# An antibody Fv against a RelE/ParE family toxin

The target was a bacterial type II toxin-antitoxin system toxin of the RelE/ParE family: MTENTRPIGWVRAARKALAAFPPVVQDRINSALTIAAEGSKADIAKPLTGLGPRVMQVAVRYRTDTYRAVYTTEFKEELWVLHAFKKKSKKGVRTPRLEVELLRARLGHLRLELRK

The starting Fv, numbered sequentially along each chain, was: VH: QVQLVQSGAEVKKPGSSVKVSCKASGGFFRGYFIGWVRQAPGQGLEWVGSVLPLYGVTNYARKFQGRVTITADKSSNIAYMELTSLRFEDTAVYYCARDKNRYVYYNGKFISHPFDVWGQGTTVTVSS VL: QSALTQPPSASGSPGQSVTISCTGTYNDDDDDVYFSWYQQHAGKVPKLMIFEVYRRPSGVPDRFSGSKSGNTASLTVSGLQAEDEADYYCSSTDISSASLVFGGGTKLTVL

Structure prediction before any mutation:
């Protein structure tokens, strides 16, 4: 029974980045996050290589760009959005090393802050 | 769906305290911000403060800092707002509300998003 | 500053469009400053109409729309109907102070 949806927590920088995306992209990403908060996985969500199976990436193509949002399901009672960014479509589909390093740092910081 | 049910009306004297309860039923409680918003007669909405029960985080409007305490009991799904040193201008309807399961973390702070589920309101009257 | 300024009243005839403004006095250039709008009929609890500047909760008609330019958010009600007569409040948050604020409210009258 799915009586409750997990709340969605946002690292501020991730929310700020999402807010700058085109509205149609924001809506598609938010729909995918809603599915994840309900305990499922959107078709456009895939595990992010190098950060374990609980770190997921949503990718949305729009015009010449791909927009991405990265979330984690490692916390039992909420879903956390760690990062959002834009990438030119012609640069391939892999997450750059620099973004992975940023995500690792944010995830580590979040773990320390959310100790219960 | 989640419903928020508040305690009954209160009549209080100046200088006393009031504690209003807000019980959530039919939905998730401790992972959402529960906020308190008041409305004096003929006036607009005024945020008093909020609590995120899961992490024990509280935020208070500066106007009420020092006079308000907002707490939550995660096991019973009840949030409380206590306002002390009551004044005549504290006469208002006090609403509890649950946020839209979206909140932001920044520099050790959690901030509530807009409220989409509202309690029925509790009238607090301060009179001599 | 976290103050939000709304006109105290607005009016329109059935079928017309009305726009209610909400102006902050702090820096709103940040894309993560989100505005919300609430409708309150007399004697009733507030109802969320718009969140995150332009998004509608399920069940809110698409004739309610929101937008933002600079430090001013706008609620537009198109195809005005008698039941739209209510008080309307904007709100926003100041993330750095973890504060939430409401505007003073706008009484919308349908003529």
């Amino acid at each position: 029974m799915t009586e409750n949806t997990r709340p969605i927590g946002w690292v501020r920088a991730a929310r700020k980045a999402l807010a700058a995306f085109p509205p149609v992209v924001q809506d598609r990403i938010n729909s995918a996050l809603t599915i994840a908060a309900e305990g499922s996985k959107a078709d456009i969500a895939k595990p992010l290589t190098g950060l374990g199976p609980r770190v997921m990436q949503v990718a949305v193509r729009y015009r010449t760009d791909t927009y991405r949002a990265v979330y984690t399901t490692e916390f039992k009672e909420e879903l956390w959005v760690l990062h959002a960014f834009k990438k030119k479509s012609k640069k391939g589909v892999r997450t750059p090393r620099l973004e992975v390093e940023l995500l690792r740092a944010r995830l580590g910081h979040l773990r320390l802050e959310l100790r219960k | 769906q989640v419903q928020l049910v508040q305690s009954g009306a209160e009549v209080k004297k100046p200088g006393s305290s009031v504690k209003v309860s807000c019980k959530a039923s039919g939905g998730f409680f401790r992972g959402y911000f529960i906020g308190w918003v008041r409305q004096a007669p003929g006036q607009g909405l005024e945020w008093v403060g909020s609590v995120l029960p899961l992490y024990g985080v509280t935020n208070y409007a500066r106007k009420f800092q020092g006079r308000v305490t907002i707490t939550a009991d995660k096991s019973s799904n009840i949030a409380y707002m206590e306002l002390t040193s009551l004044r005549f201008e504290d006469t208002a309807v006090y609403y509890c509300a649950r946020d839209k399961n979206r909140y932001v973390y920044y520099n050790g702070k959690f901030i509530s998003h807009p409220f989409d589920v509202w309690g029925q309101g509790t009238t607090v009257t301060v009179s001599s | 500053q976290s103050a939000l300024t709304q006109p105290p009243s607005a009016s329109g005839s059935p079928g017309q469009s009305v726009t209610i403004s909400c102006t902050g006095t702090y820096n709103d250039d940040d894309d993560d400053v989100y505005f919300s709008w609430y409708q309150q009929h007399a004697g009733k609890v507030p109802k969320l109409m718009i969140f995150e500047v332009y998004r509608r909760p399920s069940g809110v008609p698409d004739r309610f729309s929101g937008s933002k330019s600079g430090n001013t958010a706008s609620l537009t009600v198109s195809g005005l109907q008698a039941e739209d007569e209510a008080d309307y409040y904007c709100s926003s948050t100041d993330i750095s102070s973890a504060s939430l604020v409401f505007g003073g409210g706008t009484k919308l009258t349908v003529l």

All structures and outcomes below are a model's predictions, plausible but unverified by experiment.

## CDR-H1, CDR-H2 and CDR-L2 at the edges

In round 1, heavy-chain R30E, G31I and H113E together were a major setback for predicted binding, and the starting design remained the reference, the best design so far. In CDR-H1, R30 had formed a salt bridge with target E77 and G31 had grazed target P7, while H113 in CDR-H3 had no consistent contact. The variant could not be placed reliably on the target, so its contacts were unknown. A glutamate facing target E77 would plausibly be repelled, though the other changes may have contributed.

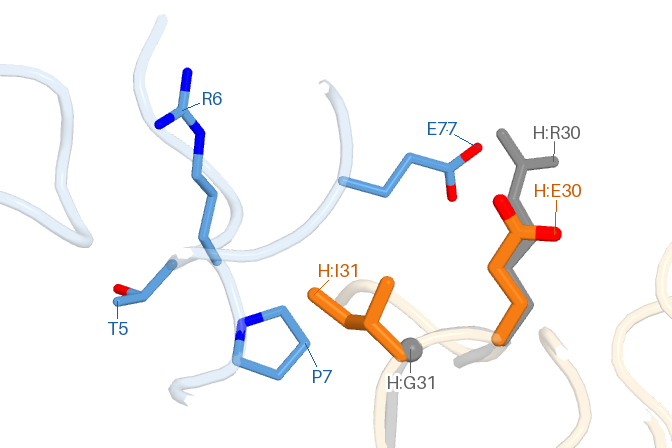
Heavy-chain R30E and G31I laid onto the earlier pose near target P7 and E77, with old side chains gray, new ones orange and target residues blue. Throughout, dashed lines are the polar contacts of just the one model drawn; the text follows the consensus of the predictions, so the two can differ.

In round 2, light-chain Y54R was expected to improve binding, and it entered the reference. The CDR-L2 tyrosine had rested against target P23 and hydrogen-bonded to Q26 on the same helix. Arginine kept the P23 contact, hydrogen-bonded to that residue's backbone and formed a salt bridge with target D27. Its length and charge probably let it engage this patch more fully.

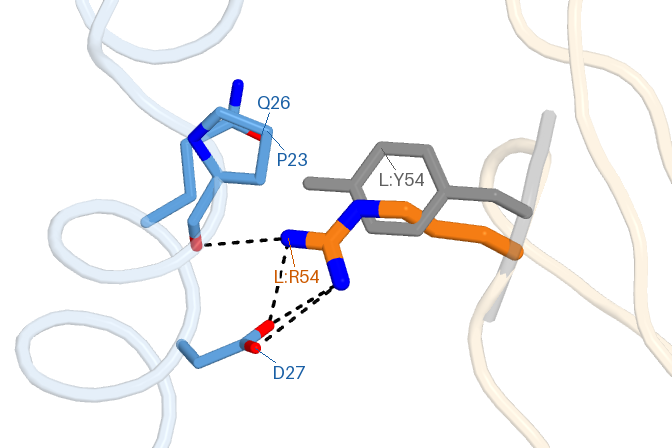
Light-chain Y54R beside target P23, Q26 and D27.

In round 3, the variant with heavy-chain F29I and Y55H and light-chain I95F showed greatly improved binding in the model and became the reference. Position 29 in CDR-H1 stayed off the target. H55 in CDR-H2 reproduced the tyrosine's hydrogen bond to target E78 and its packing against E78 and L114, and F95 in CDR-L3 lay against target R12 as isoleucine had.

The new contacts were elsewhere in the heavy chain: F28 made a backbone hydrogen bond to target E3, Y103 hydrogen-bonded to target E78, and Y105 met target H109. The loops may have settled better, but no single change could be credited.

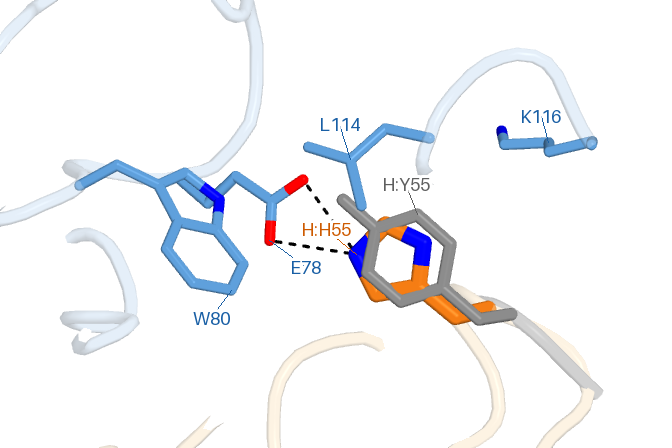
Heavy-chain Y55H among target E78, W80, L114 and K116.

## CDR-H3 along the target strand, and its neighbours

In round 4, predicted binding with heavy-chain R30K, G31F and R102I resembled that of the reference, which was kept. Lysine preserved the salt bridge to target E77, and F31 added packing against target P7 and E77. In CDR-H3, R102 had leaned on target W10, whereas isoleucine only brushed target I8, W10 and R15. Light-chain E52 gained a salt bridge to target R15, but hydrogen bonds from heavy-chain F28 and N101 to target E3 and R6 disappeared. Gains and losses may have cancelled.

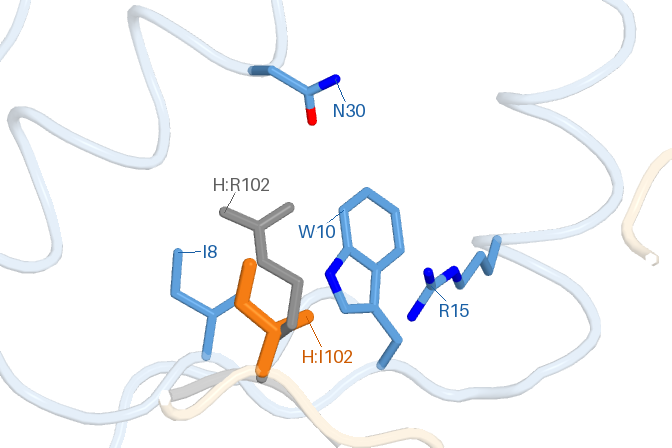
Heavy-chain R102I near target I8, W10, R15 and N30.

Given heavy-chain Y103D with light-chain D29E and Y34R in round 5, the model expected sharply diminished binding, and the changes were dropped. Y103 had paired backbone to backbone with I8 and W10 of the target strand, covered target P7, G9 and W80, and hydrogen-bonded to target E78. Aspartate merely lay against W10. The pose shifted, and heavy-chain N101 also lost its hold on the strand.

In CDR-L1, E29 lost the aspartate's faint contact with target R12, and R34 only skimmed target R15, where tyrosine had covered R15 and A19. Replacing a well-packed ring at 103 with a small charged group was the likeliest cause, although an arginine beside target R15 could also have hurt.

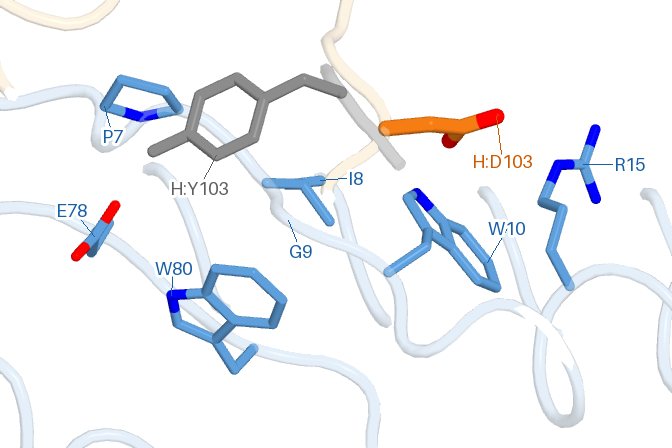
Heavy-chain Y103D beside target P7, I8, G9, W10, E78 and W80.

In round 6, heavy-chain L54K and Y105L with light-chain R54I dealt predicted binding a severe setback and were discarded. Heavy-chain K54 in CDR-H2 looked favourable, exchanging leucine's packing on target E77 for a hydrogen bond to its backbone and salt bridges to target E77 and E78, though heavy-chain R30 lost its packing against E77. L105 kept the backbone pairing with target W10 and R12 and still met target W80 and E113, but lost the H109 packing and the tyrosine's hydrogen bonds to target H109 and E113. Light-chain I54 no longer held target P23 or D27. The losses at these two helices presumably outweighed the new salt bridges.

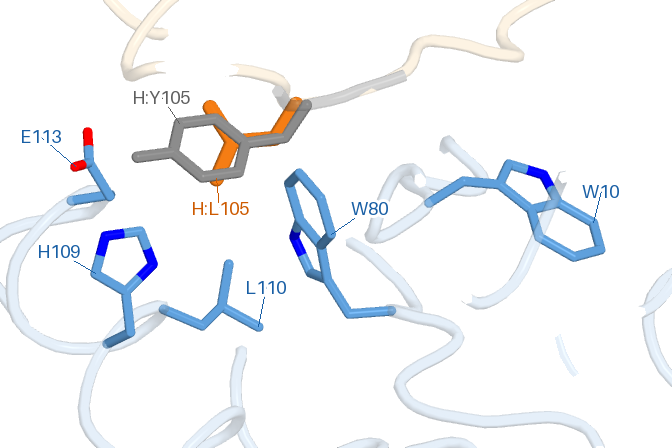
Heavy-chain Y105L among target W10, W80, H109 and E113.

In round 7, heavy-chain V104I and Y106V with light-chain D31G were expected to weaken binding greatly, so the reference stood. I104 still lay against target R12 and R15, and V106 against R12, while G31 in CDR-L1 gave up only a glancing contact with target K16. Elsewhere, heavy-chain F28 lost its bond to target E3, heavy-chain R30 its packing against target E77, and light-chain Y34 its contact with target A19. Light-chain D30 and E52 gained contacts with target K16 and R15, respectively. These scattered shifts did not clearly explain so large a drop.

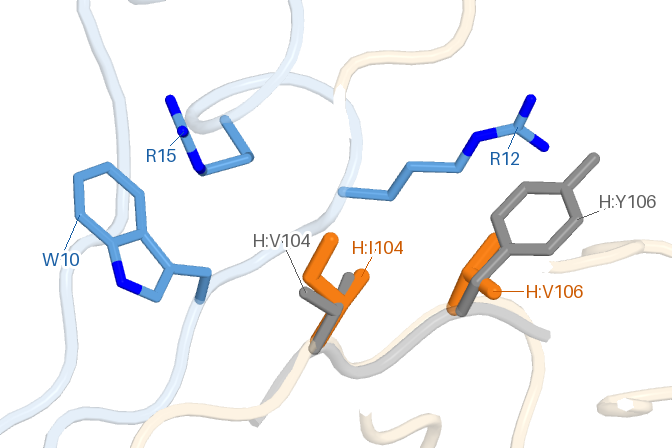
Heavy-chain V104I and Y106V beside target W10, R12 and R15.

In round 8, the variant with heavy-chain G27E and G108D and light-chain R55K showed much reduced binding in the model and was set aside. D108 in CDR-H3 hydrogen-bonded to target H109 but put a negative charge near target E113, which glycine had merely grazed. E27 in CDR-H1 hovered by target M1 and N4, where glycine had skimmed E3, and target E3 lost its bonds to heavy-chain F28 and R98.

In CDR-L2, K55 only brushed target Q26 and N30, loosening the arginine's contact with N30, and R54 lost its hydrogen bond to target P23. New salt bridges from light-chain D30 to target R12 and K16 did not compensate. Adding acids near target glutamates was a plausible cause, as was losing the flexibility of the glycines.

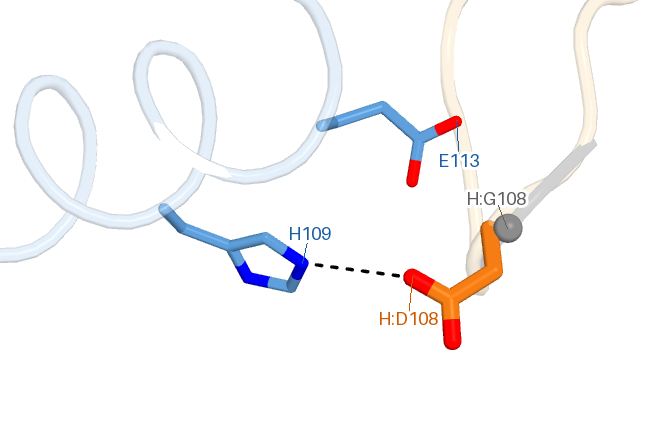
Heavy-chain G108D next to target H109 and E113.

In round 9, modelled binding with heavy-chain N101G, R102Q and Y106D surpassed that of the reference, and all three were carried forward. G101 gave up the asparagine's contacts with target R6 and P7 but retained the backbone pairing with target I8. Q102 nestled against I8 and hydrogen-bonded to target W10, which arginine had only leaned on. D106 stayed against target R12 and added a salt bridge that neither tyrosine nor valine could make. The better polar matching probably helped, though the changes were not tested separately.

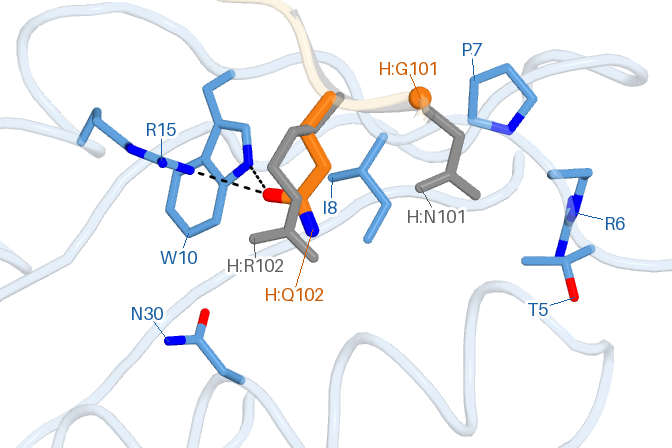
Heavy-chain N101G and R102Q along target R6, P7, I8 and W10.

Given heavy-chain G26D and Y103F with light-chain D32E in round 10, the model expected essentially unaltered binding, and the reference stayed. F103 lost the hydrogen bond to target E78 and the contact with target P7, but kept the strand pairing and lay against target I8, G9 and W80. Set beside Y103D, this suggested that the ring mattered more than the hydroxyl. D26 in CDR-H1 grazed target M1 and E3 as glycine had, while heavy-chain V2 slipped off E3. E32 in CDR-L1 lost the aspartate's salt bridge to target R12 and its contact with K16, at no evident cost.

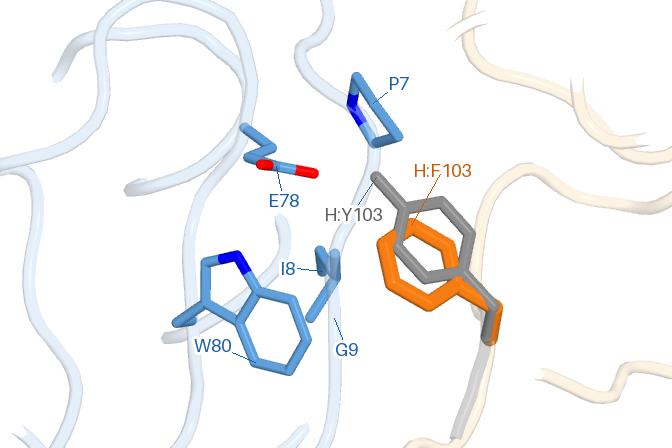
Heavy-chain Y103F beside target P7, I8, G9, E78 and W80.

## The light-chain loops and the target helices

In round 11, light-chain D32E, Y34L and R54W were neutral for predicted binding and were not retained. This time E32 kept the salt bridge to target R12 and the contact with K16. L34 reached target R15 and A19 only lightly, where tyrosine had sat firmly. W54 traded the arginine's hydrogen bond and salt bridge for packing across target P23, Q26 and D27. Broad coverage could apparently stand in for charge pairing there, whereas the shorter isoleucine had offered neither.

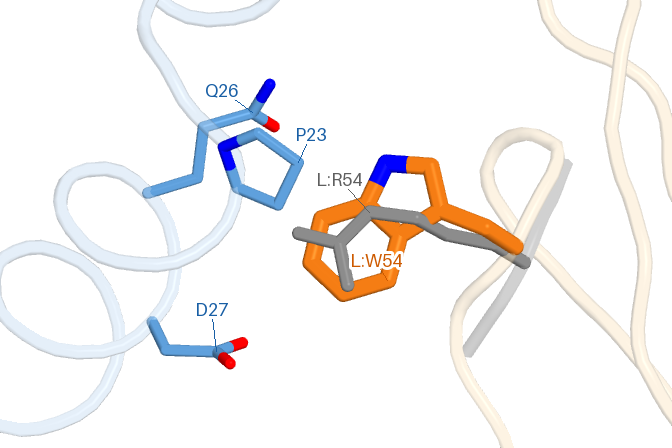
Light-chain R54W against target P23, Q26 and D27.

In round 12, heavy-chain Q102N and V104I with light-chain Y34L were expected to leave binding about as it was, and the reference was unchanged. The shorter N102 kept the hydrogen bond to target W10 but lost the I8 contact. I104 extended the valine's packing from target R12 to R15, while L34 just skimmed R15 and left target A19. Its tolerance here made V104I a less likely sole cause of the drop in round 7.

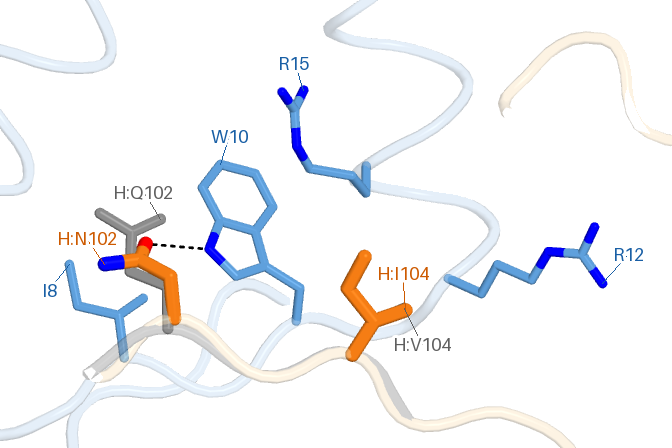
Heavy-chain Q102N and V104I near target I8, W10, R12 and R15.

In round 13, the variant with heavy-chain F28T and light-chain D31N and D32E showed practically unchanged binding in the model and was not adopted. T28 lost the backbone hydrogen bond to target E3, keeping only a faint contact, while heavy-chain Y32 gained a bond to the backbone of target T5. Light-chain position 31 stayed clear of the target, and E32 again let go of target R12 and K16. These peripheral contacts seemed dispensable or replaceable.

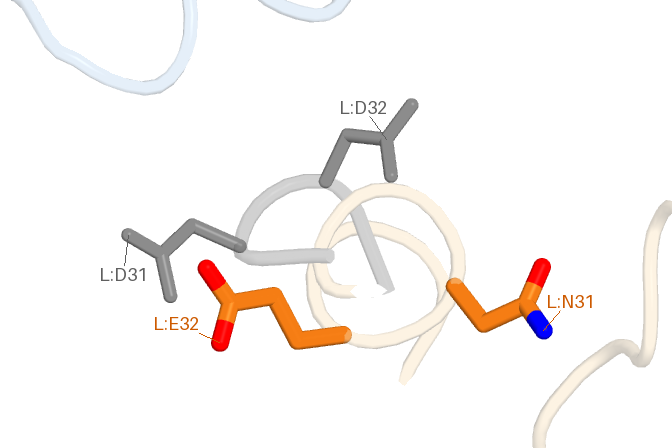
Light-chain D31N and D32E, with the old binder laid onto the new pose and no target residue close enough to be drawn.

In round 14, computed binding with heavy-chain G31D and light-chain D30N and Y34W was close to that of the reference, which again stayed. Heavy-chain D31 sat more firmly against target P7 than glycine had, while heavy-chain L54 lost its contact with target E78. Light-chain N30 brushed target R12, where aspartate had made no lasting contact, and W34 held target R15 but not A19. Position 34 thus appeared to accept several uncharged, bulky side chains.

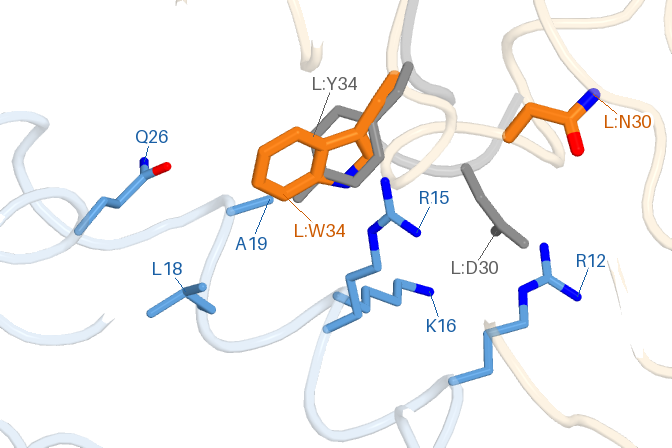
Light-chain D30N and Y34W near target R12, R15, K16 and A19.

Given light-chain R55K alone in round 15, the model expected much the same binding, and arginine was kept. Lysine only grazed target N30, against which arginine had rested, and neighbouring light-chain R54 lost its packing against target P23 and its salt bridge to D27. This edge evidently had some slack, so R55K by itself was unlikely to explain round 8.

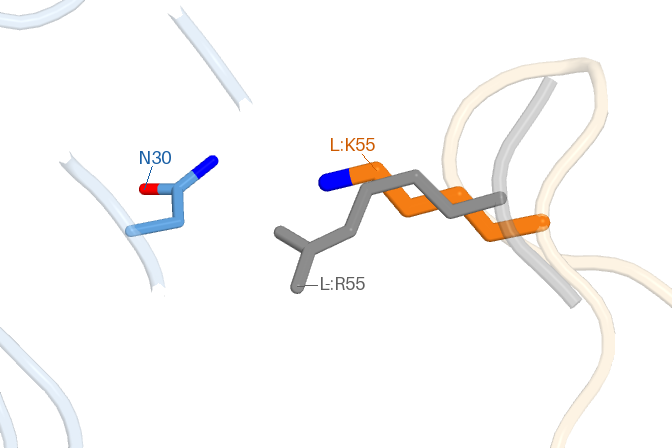
Light-chain R55K beside target N30.

## What the target wants from a binder

The best design was the reference established in round 9, with a confidently modelled interface and far better predicted binding than the start. It carried heavy-chain F29I, Y55H, N101G, R102Q and Y106D, and light-chain Y54R and I95F.

Its sequence was: VH: QVQLVQSGAEVKKPGSSVKVSCKASGGFIRGYFIGWVRQAPGQGLEWVGSVLPLHGVTNYARKFQGRVTITADKSSNIAYMELTSLRFEDTAVYYCARDKGQYVYDNGKFISHPFDVWGQGTTVTVSS VL: QSALTQPPSASGSPGQSVTISCTGTYNDDDDDVYFSWYQQHAGKVPKLMIFEVRRRPSGVPDRFSGSKSGNTASLTVSGLQAEDEADYYCSSTDFSSASLVFGGGTKLTVL

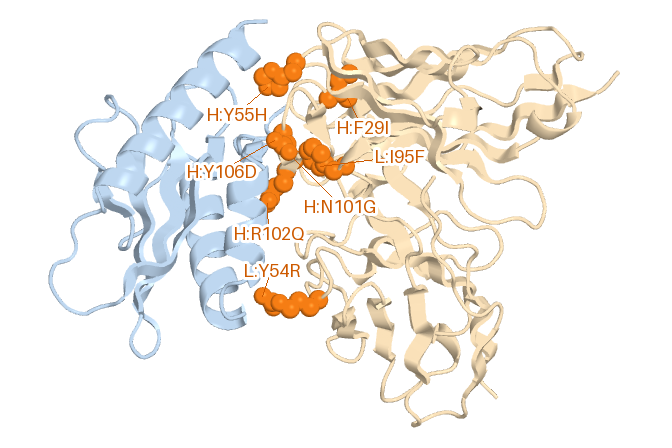
The whole final complex, with the target pale blue, the binder pale orange and side chains that differ from the start as orange spheres.

The predictions favoured an interface built on CDR-H3, with heavy-chain 101, 103 and 105 pairing backbone to backbone with target I8, W10 and R12. They favoured an aromatic ring at 103 over target G9 and W80, and tyrosine at 105 to reach target H109 and E113. Between and beside these, they suited an amide at 102 for target W10, and valine or isoleucine at 104 and aspartate at 106 against target R12.

At the edges, the model favoured a basic residue at heavy-chain 30 for target E77, a hydrogen-bonding ring at heavy-chain 55 for target E78, and arginine or tryptophan at light-chain 54 across target P23 and D27. The best design also set phenylalanine at light-chain 95 against target R12, and a bulky, uncharged residue at light-chain 34 by target R15.

The predictions argued against smaller, non-aromatic side chains at heavy-chain 103 and 105 or light-chain 54, acids at heavy-chain 27, 30 and 108 near target glutamates, and arginine at light-chain 34 facing target R15. Most of these preferences were inferred from changes made in groups, and only light-chain Y54R produced a predicted gain on its own.